Scientist: The target is a bacterial DUF5615 domain-containing protein, possibly just one domain of it.

Its sequence is: MPETALHILLDQNIPFDVAVWLRAQRSSWLVRHVKALGFEGRSDDFLFRWAQKEKAIVITYDEDFADSRLCPLGRHHGVIRLRVWPTTIEKTKEALDRLLHQLPTEEWIGSLIIVDNQKIRVRKL

The starting design, a 68-residue minibinder, is: YNQYKGLSARQWRILIRNFVRPNRETFLRLRKQGSSLKELVAIIKSQFYGLNKLSDKEIEAIFREVLQ

What does the site look like?

Colleague: It combines target strand residues, including His7 and Leu30 to Arg32, with the loop from Ser27 to Trp29 and helical residues such as Arg23, Lys53 and Glu54. All structures and binding effects here are computed, not measured.

Scientist: The first step is Q33N, in the binder's second helix. What happens?

Colleague: It gives a far better predicted binder and becomes the current lead. Gln33 rests against target Lys53. The shorter Asn33 keeps that contact, and also packs against and hydrogen-bonds to target Glu54. Elsewhere, binder Phe27 gains contact with target Leu30, while binder Arg29 loses its hydrogen bond to the Glu54 backbone. The shorter amide probably sits at a better distance from the glutamate.

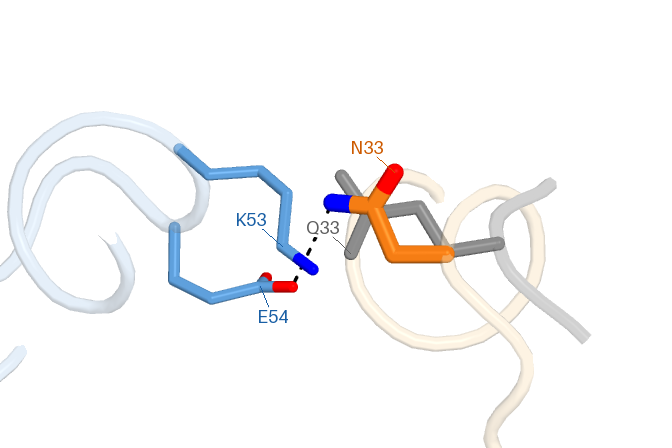
Q33N beside target Lys53 and Glu54, with the old side chain gray, the new one orange and target residues blue. These views use one predicted model apiece and draw its polar contacts as dashes; the text counts only contacts that most of the models share.

Scientist: What about R29N, a turn earlier in that helix?

Colleague: It scores below the current lead. Arg29 lies against target Glu54 and Lys55, despite sharing the lysine's positive charge. Asn29 removes that repulsion and hydrogen-bonds to the backbone of target Lys53, but gives up the packing. The long side chain's contact seems to be worth more, and arginine stays.

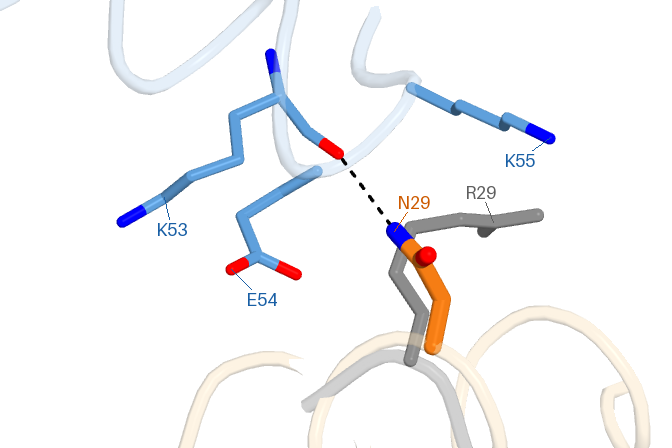
R29N with target Lys53, Glu54 and Lys55.

Scientist: And L30H, next door?

Colleague: That variant is far less likely to bind, by the model. The binder's Leu30 packs against target Glu54, whereas with histidine the complex has no reliable predicted arrangement. A polar ring may fit badly in the leucine's space, but there are no dependable new contacts to check that against.

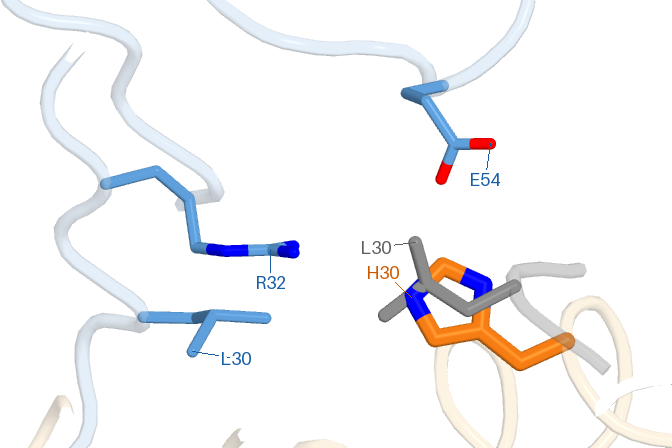
Binder substitution L30H with target Leu30, Arg32 and Glu54.

Scientist: How does W12F fare, in the first helix?

Colleague: It is computed to be unfavorable. Neither ring makes lasting contact with the target. Binder Gln47 does switch its hydrogen bond from the backbone of target Trp29 to that of Ser27, so the smaller ring may alter how the binder sits, though that link is uncertain.

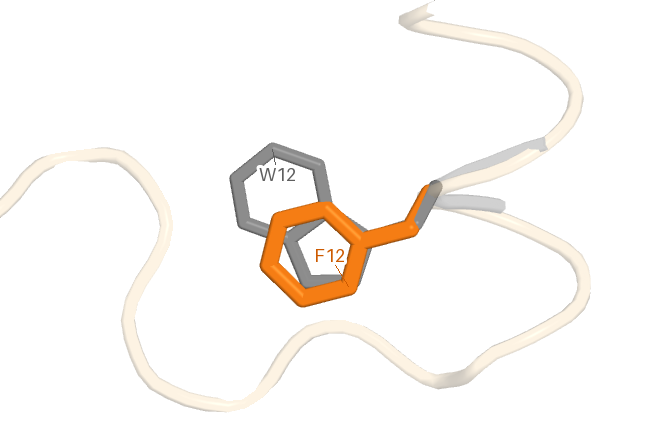
W12F, with no target residue near enough to draw.

Scientist: What does Q47F do, in the third helix?

Colleague: It makes a far poorer predicted binder. Gln47 leans on target Arg23 and hydrogen-bonds to the backbone of target Trp29. With Phe47, the model cannot place the binder with confidence. Phenylalanine is bulkier and has no amide to pair with that backbone, which plausibly explains the loss.

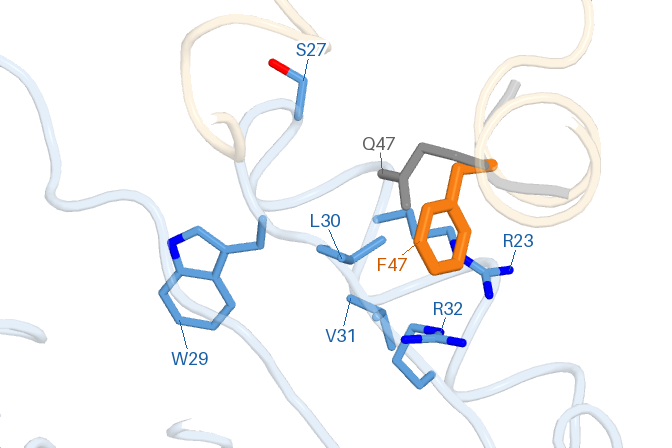
Q47F laid onto the earlier design's pose, with target Arg23, Ser27 and Trp29 to Arg32.

Scientist: Back in the second helix, what comes of L30M?

Colleague: The modelled interface deteriorates sharply. Where leucine sits against target Glu54, methionine only grazes target His7, Leu30, Arg32 and Glu54. Binder Asn33 also loses its packing on Glu54. Being hydrophobic is apparently not enough here, and leucine's branched shape may matter.

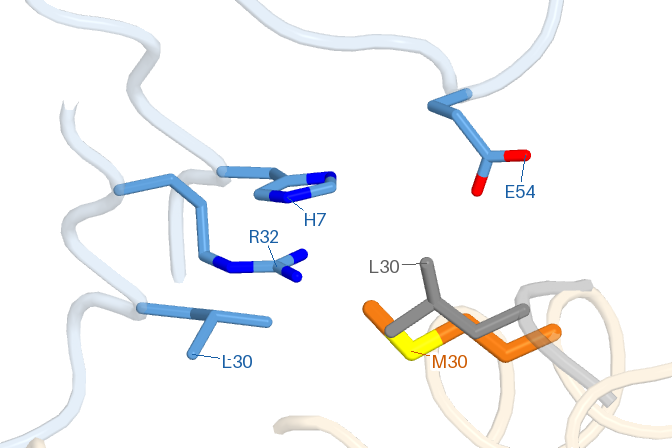
Binder substitution L30M among target His7, Leu30, Arg32 and Glu54.

Scientist: And Y4G, in the loop near the binder's amino terminus?

Colleague: It scores below the current lead. Neither Tyr4 nor Gly4 holds a steady contact with the target, so the interface offers no explanation. Glycine might make this end of the binder floppier.

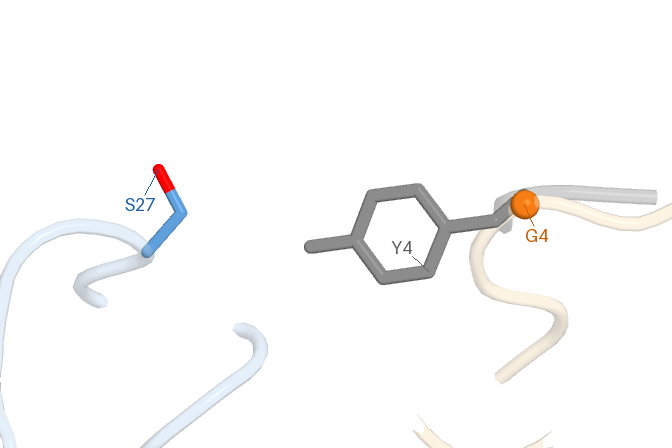
Y4G with target Ser27.

Scientist: What is the result of T26Q, in the second helix?

Colleague: It is computed to be strongly unfavorable. Thr26 packs against target His7. Gln26 keeps that contact and adds a hydrogen bond to the backbone of target Ala5, so the contacts alone don't account for the drop. Perhaps the longer, more flexible chain is harder to accommodate than compact threonine.

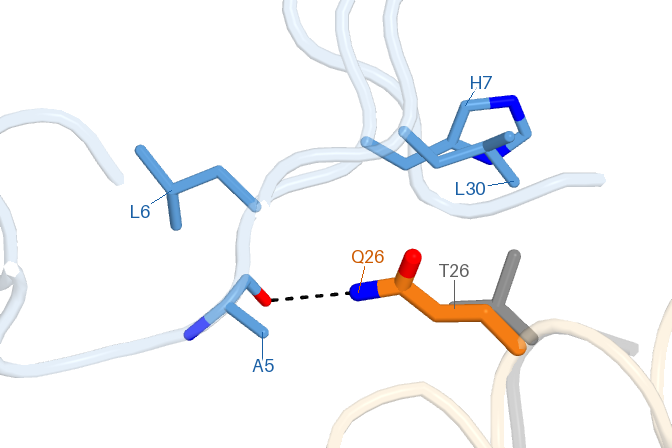
T26Q with target Ala5, Leu6, His7 and Leu30.

Scientist: How about P22F, in the loop before that helix?

Colleague: It scores about level with the current lead and is not kept. Pro22 only brushes target Ala5, while Phe22 lies against target Thr4, Ala5 and Ser28. Binder Gln47 also gains packing on target Leu30 and a hydrogen bond to the backbone of target Val31. The added contact may be offset by losing proline's rigidity.

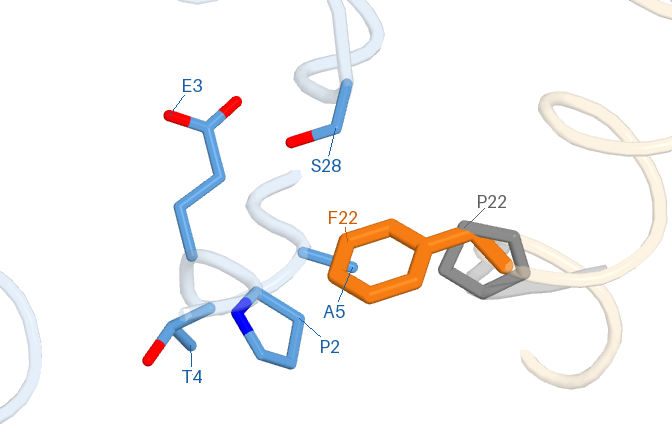
P22F with target Pro2 to Ala5 and Ser28.

Scientist: What happens with S46Y, in the third helix?

Colleague: The modelled interface improves, and the current lead becomes Q33N+S46Y. Ser46 scarcely reaches target Arg23, but Tyr46 packs against both Arg23 and target Ala36. Its neighbor Gln47 gains contact with target Leu30 and a hydrogen bond to the backbone of target Val31. The large ring probably covers surface that serine is too short to reach.

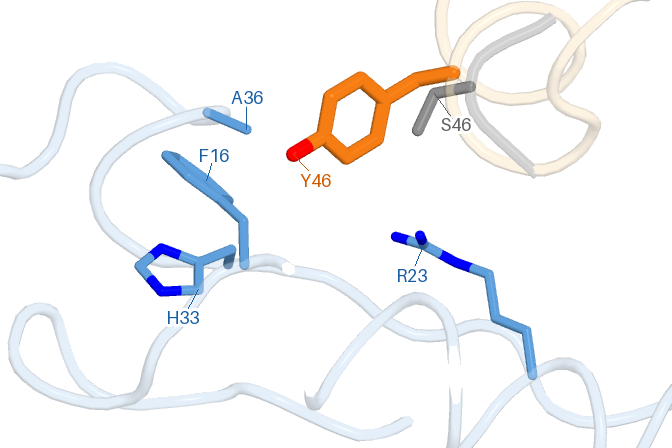
S46Y with target Phe16, Arg23, His33 and Ala36.

Scientist: With that tyrosine in place, how does R29N do?

Colleague: It is again a poorer predicted binder. Arginine's packing on target Glu54 and Lys55 gives way to a hydrogen bond from Asn29 to the backbone of target Lys53, and this time binder Asn33 bonds to that backbone too. In both backgrounds, the new hydrogen bonds seem unable to replace the long side chain.

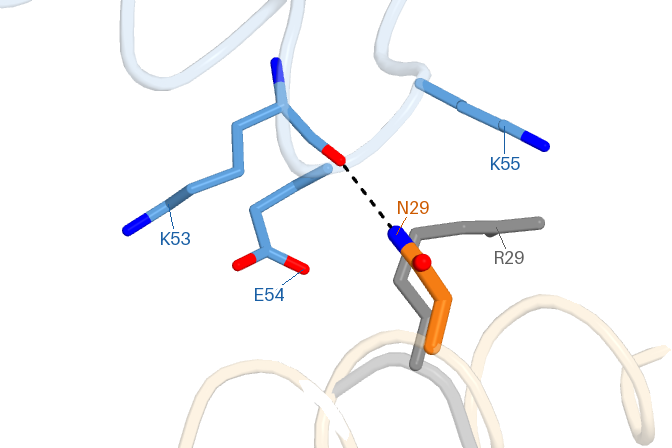
R29N in the Tyr46 design, with target Lys53, Glu54 and Lys55.

Scientist: And L30F?

Colleague: It scores far below the current lead. Phe30 keeps leucine's contact with target Glu54 and adds target His7 and Leu30. However, binder Thr26, Phe27 and Arg29 lose their packing on target His7, Leu30 and Glu54 respectively, although Arg29 regains its hydrogen bond to the Glu54 backbone. The ring appears to take surface from its own neighbors. All three replacements suggest a space that suits leucine's size and shape.

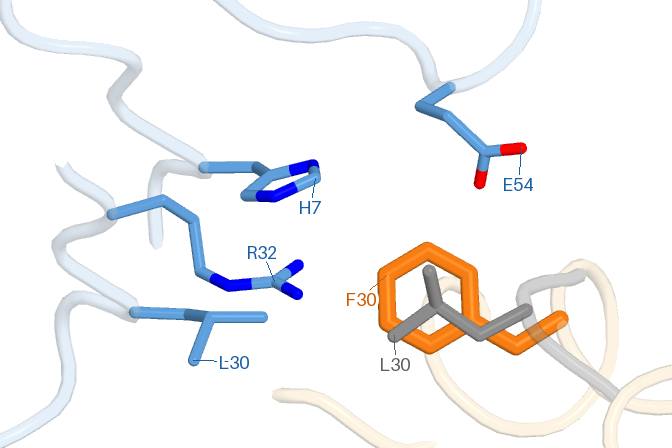
Binder substitution L30F with target His7, Leu30, Arg32 and Glu54.

Scientist: What does F19V do, in the first helix?

Colleague: By the model, it is much less likely to bind. Phe19 lies across target Ser28, Trp29 and Leu30, whereas Val19 merely skims target Ser27, Ser28 and Leu30. Binder Pro22 gains contact with Ser28, and binder Arg29 bonds to the backbone of target Glu54, but binder Asn33 stops packing on that glutamate. Valine is probably too small to cover the patch that a flat aromatic ring spans.

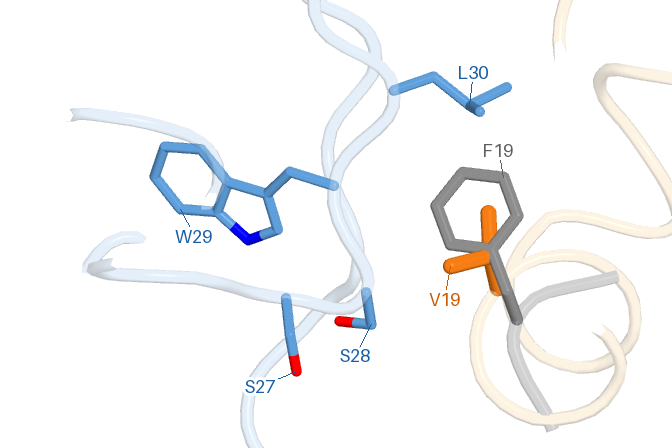
F19V with target Ser27, Ser28, Trp29 and Leu30.

Scientist: How does Q3M compare, in the amino-terminal loop?

Colleague: It is computed to be roughly neutral, so Gln3 stays. The glutamine makes only glancing contact with target Ala24, and methionine has no persistent partner. There seems to be little at stake in this exchange.

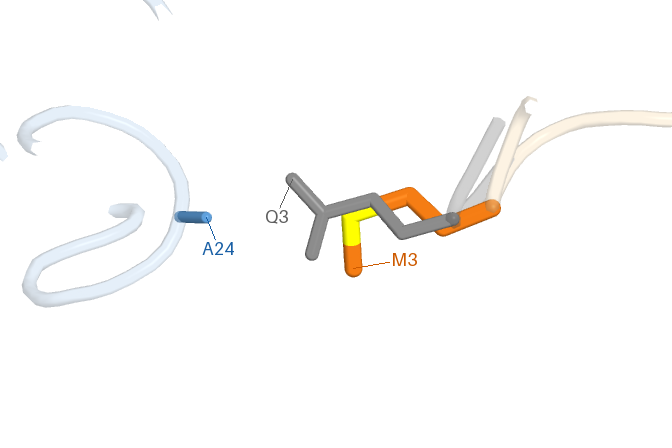
Q3M with target Ala24.

Scientist: What about N52V, in the loop after the third helix?

Colleague: It is a better predicted binder, and the substitution joins the current lead. Neither Asn52 nor Val52 steadily touches the target. Nearby, though, binder Tyr49 now packs against target Val20 and Arg23 and hydrogen-bonds to that arginine, while binder Tyr46 gives up its own contact with it. The effect looks indirect: valine may favor a loop shape that presents Tyr49 to the target.

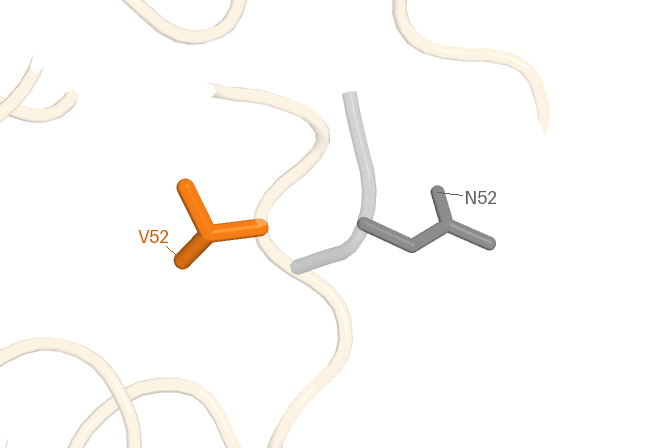
N52V, with the old binder laid onto the new pose and no target residue near enough to draw.

Scientist: And I43T, in the third helix?

Colleague: The prediction is essentially unchanged, and the substitution is not carried forward. Ile43 contacts target Leu30 and Arg32, while Thr43 keeps only Leu30. Both side chains branch close to the backbone, which may preserve the packing that matters more.

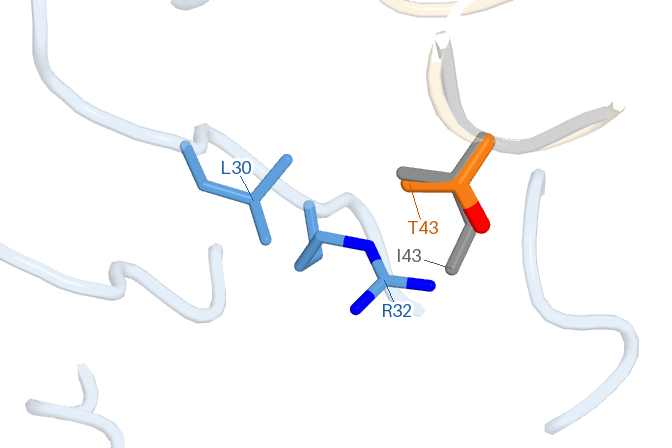
I43T with target Leu30 and Arg32.

Scientist: Which design comes out best overall?

Colleague: Q33N+S46Y+N52V, which scores far above the starting design and has a confidently predicted interface.

Its sequence is: YNQYKGLSARQWRILIRNFVRPNRETFLRLRKNGSSLKELVAIIKYQFYGLVKLSDKEIEAIFREVLQ

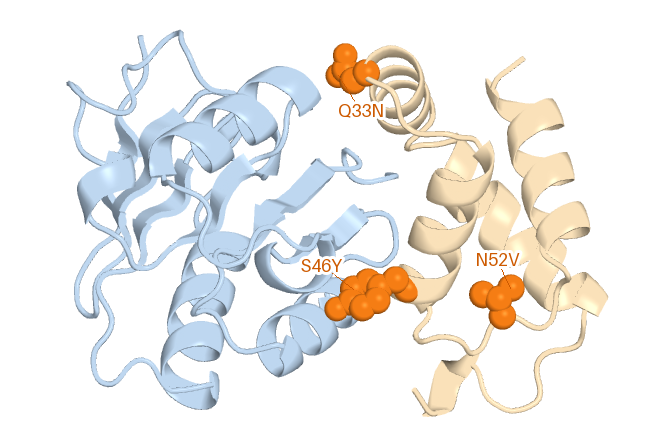
The whole final complex, with the target pale blue, the binder pale orange and the side chains from Q33N+S46Y+N52V as orange spheres.

Scientist: So what does this target want from a binder?

Colleague: Along target Ser28 to Val31, the predictions favor hydrophobic packing combined with hydrogen bonds to the backbone. Binder Phe19 supplies a broad ring, and binder Phe27 and Ile43 help cover target Leu30, though threonine is tolerated at 43. The amides of binder Asn23 and Gln47 pair with the backbone.

Around target His7 and Lys53 to Lys55, they favor closely fitted side chains on the binder's second helix: compact Thr26, long Arg29, branched Leu30 and the short amide of Asn33. Toward target Val20, Arg23 and Ala36, they favor tyrosines at binder positions 46 and 49, with Val52 apparently helping indirectly.

They disfavor shrinking binder Phe19 to valine or Arg29 to asparagine, lengthening Thr26 to glutamine, putting phenylalanine at 47, and exchanging the binder's Leu30 for histidine, methionine or phenylalanine. Binder Tyr4 and Trp12 also look worth keeping, despite having no steady target contact. An extra contact or hydrogen bond does not by itself improve predicted binding, especially when it costs packing that is already there.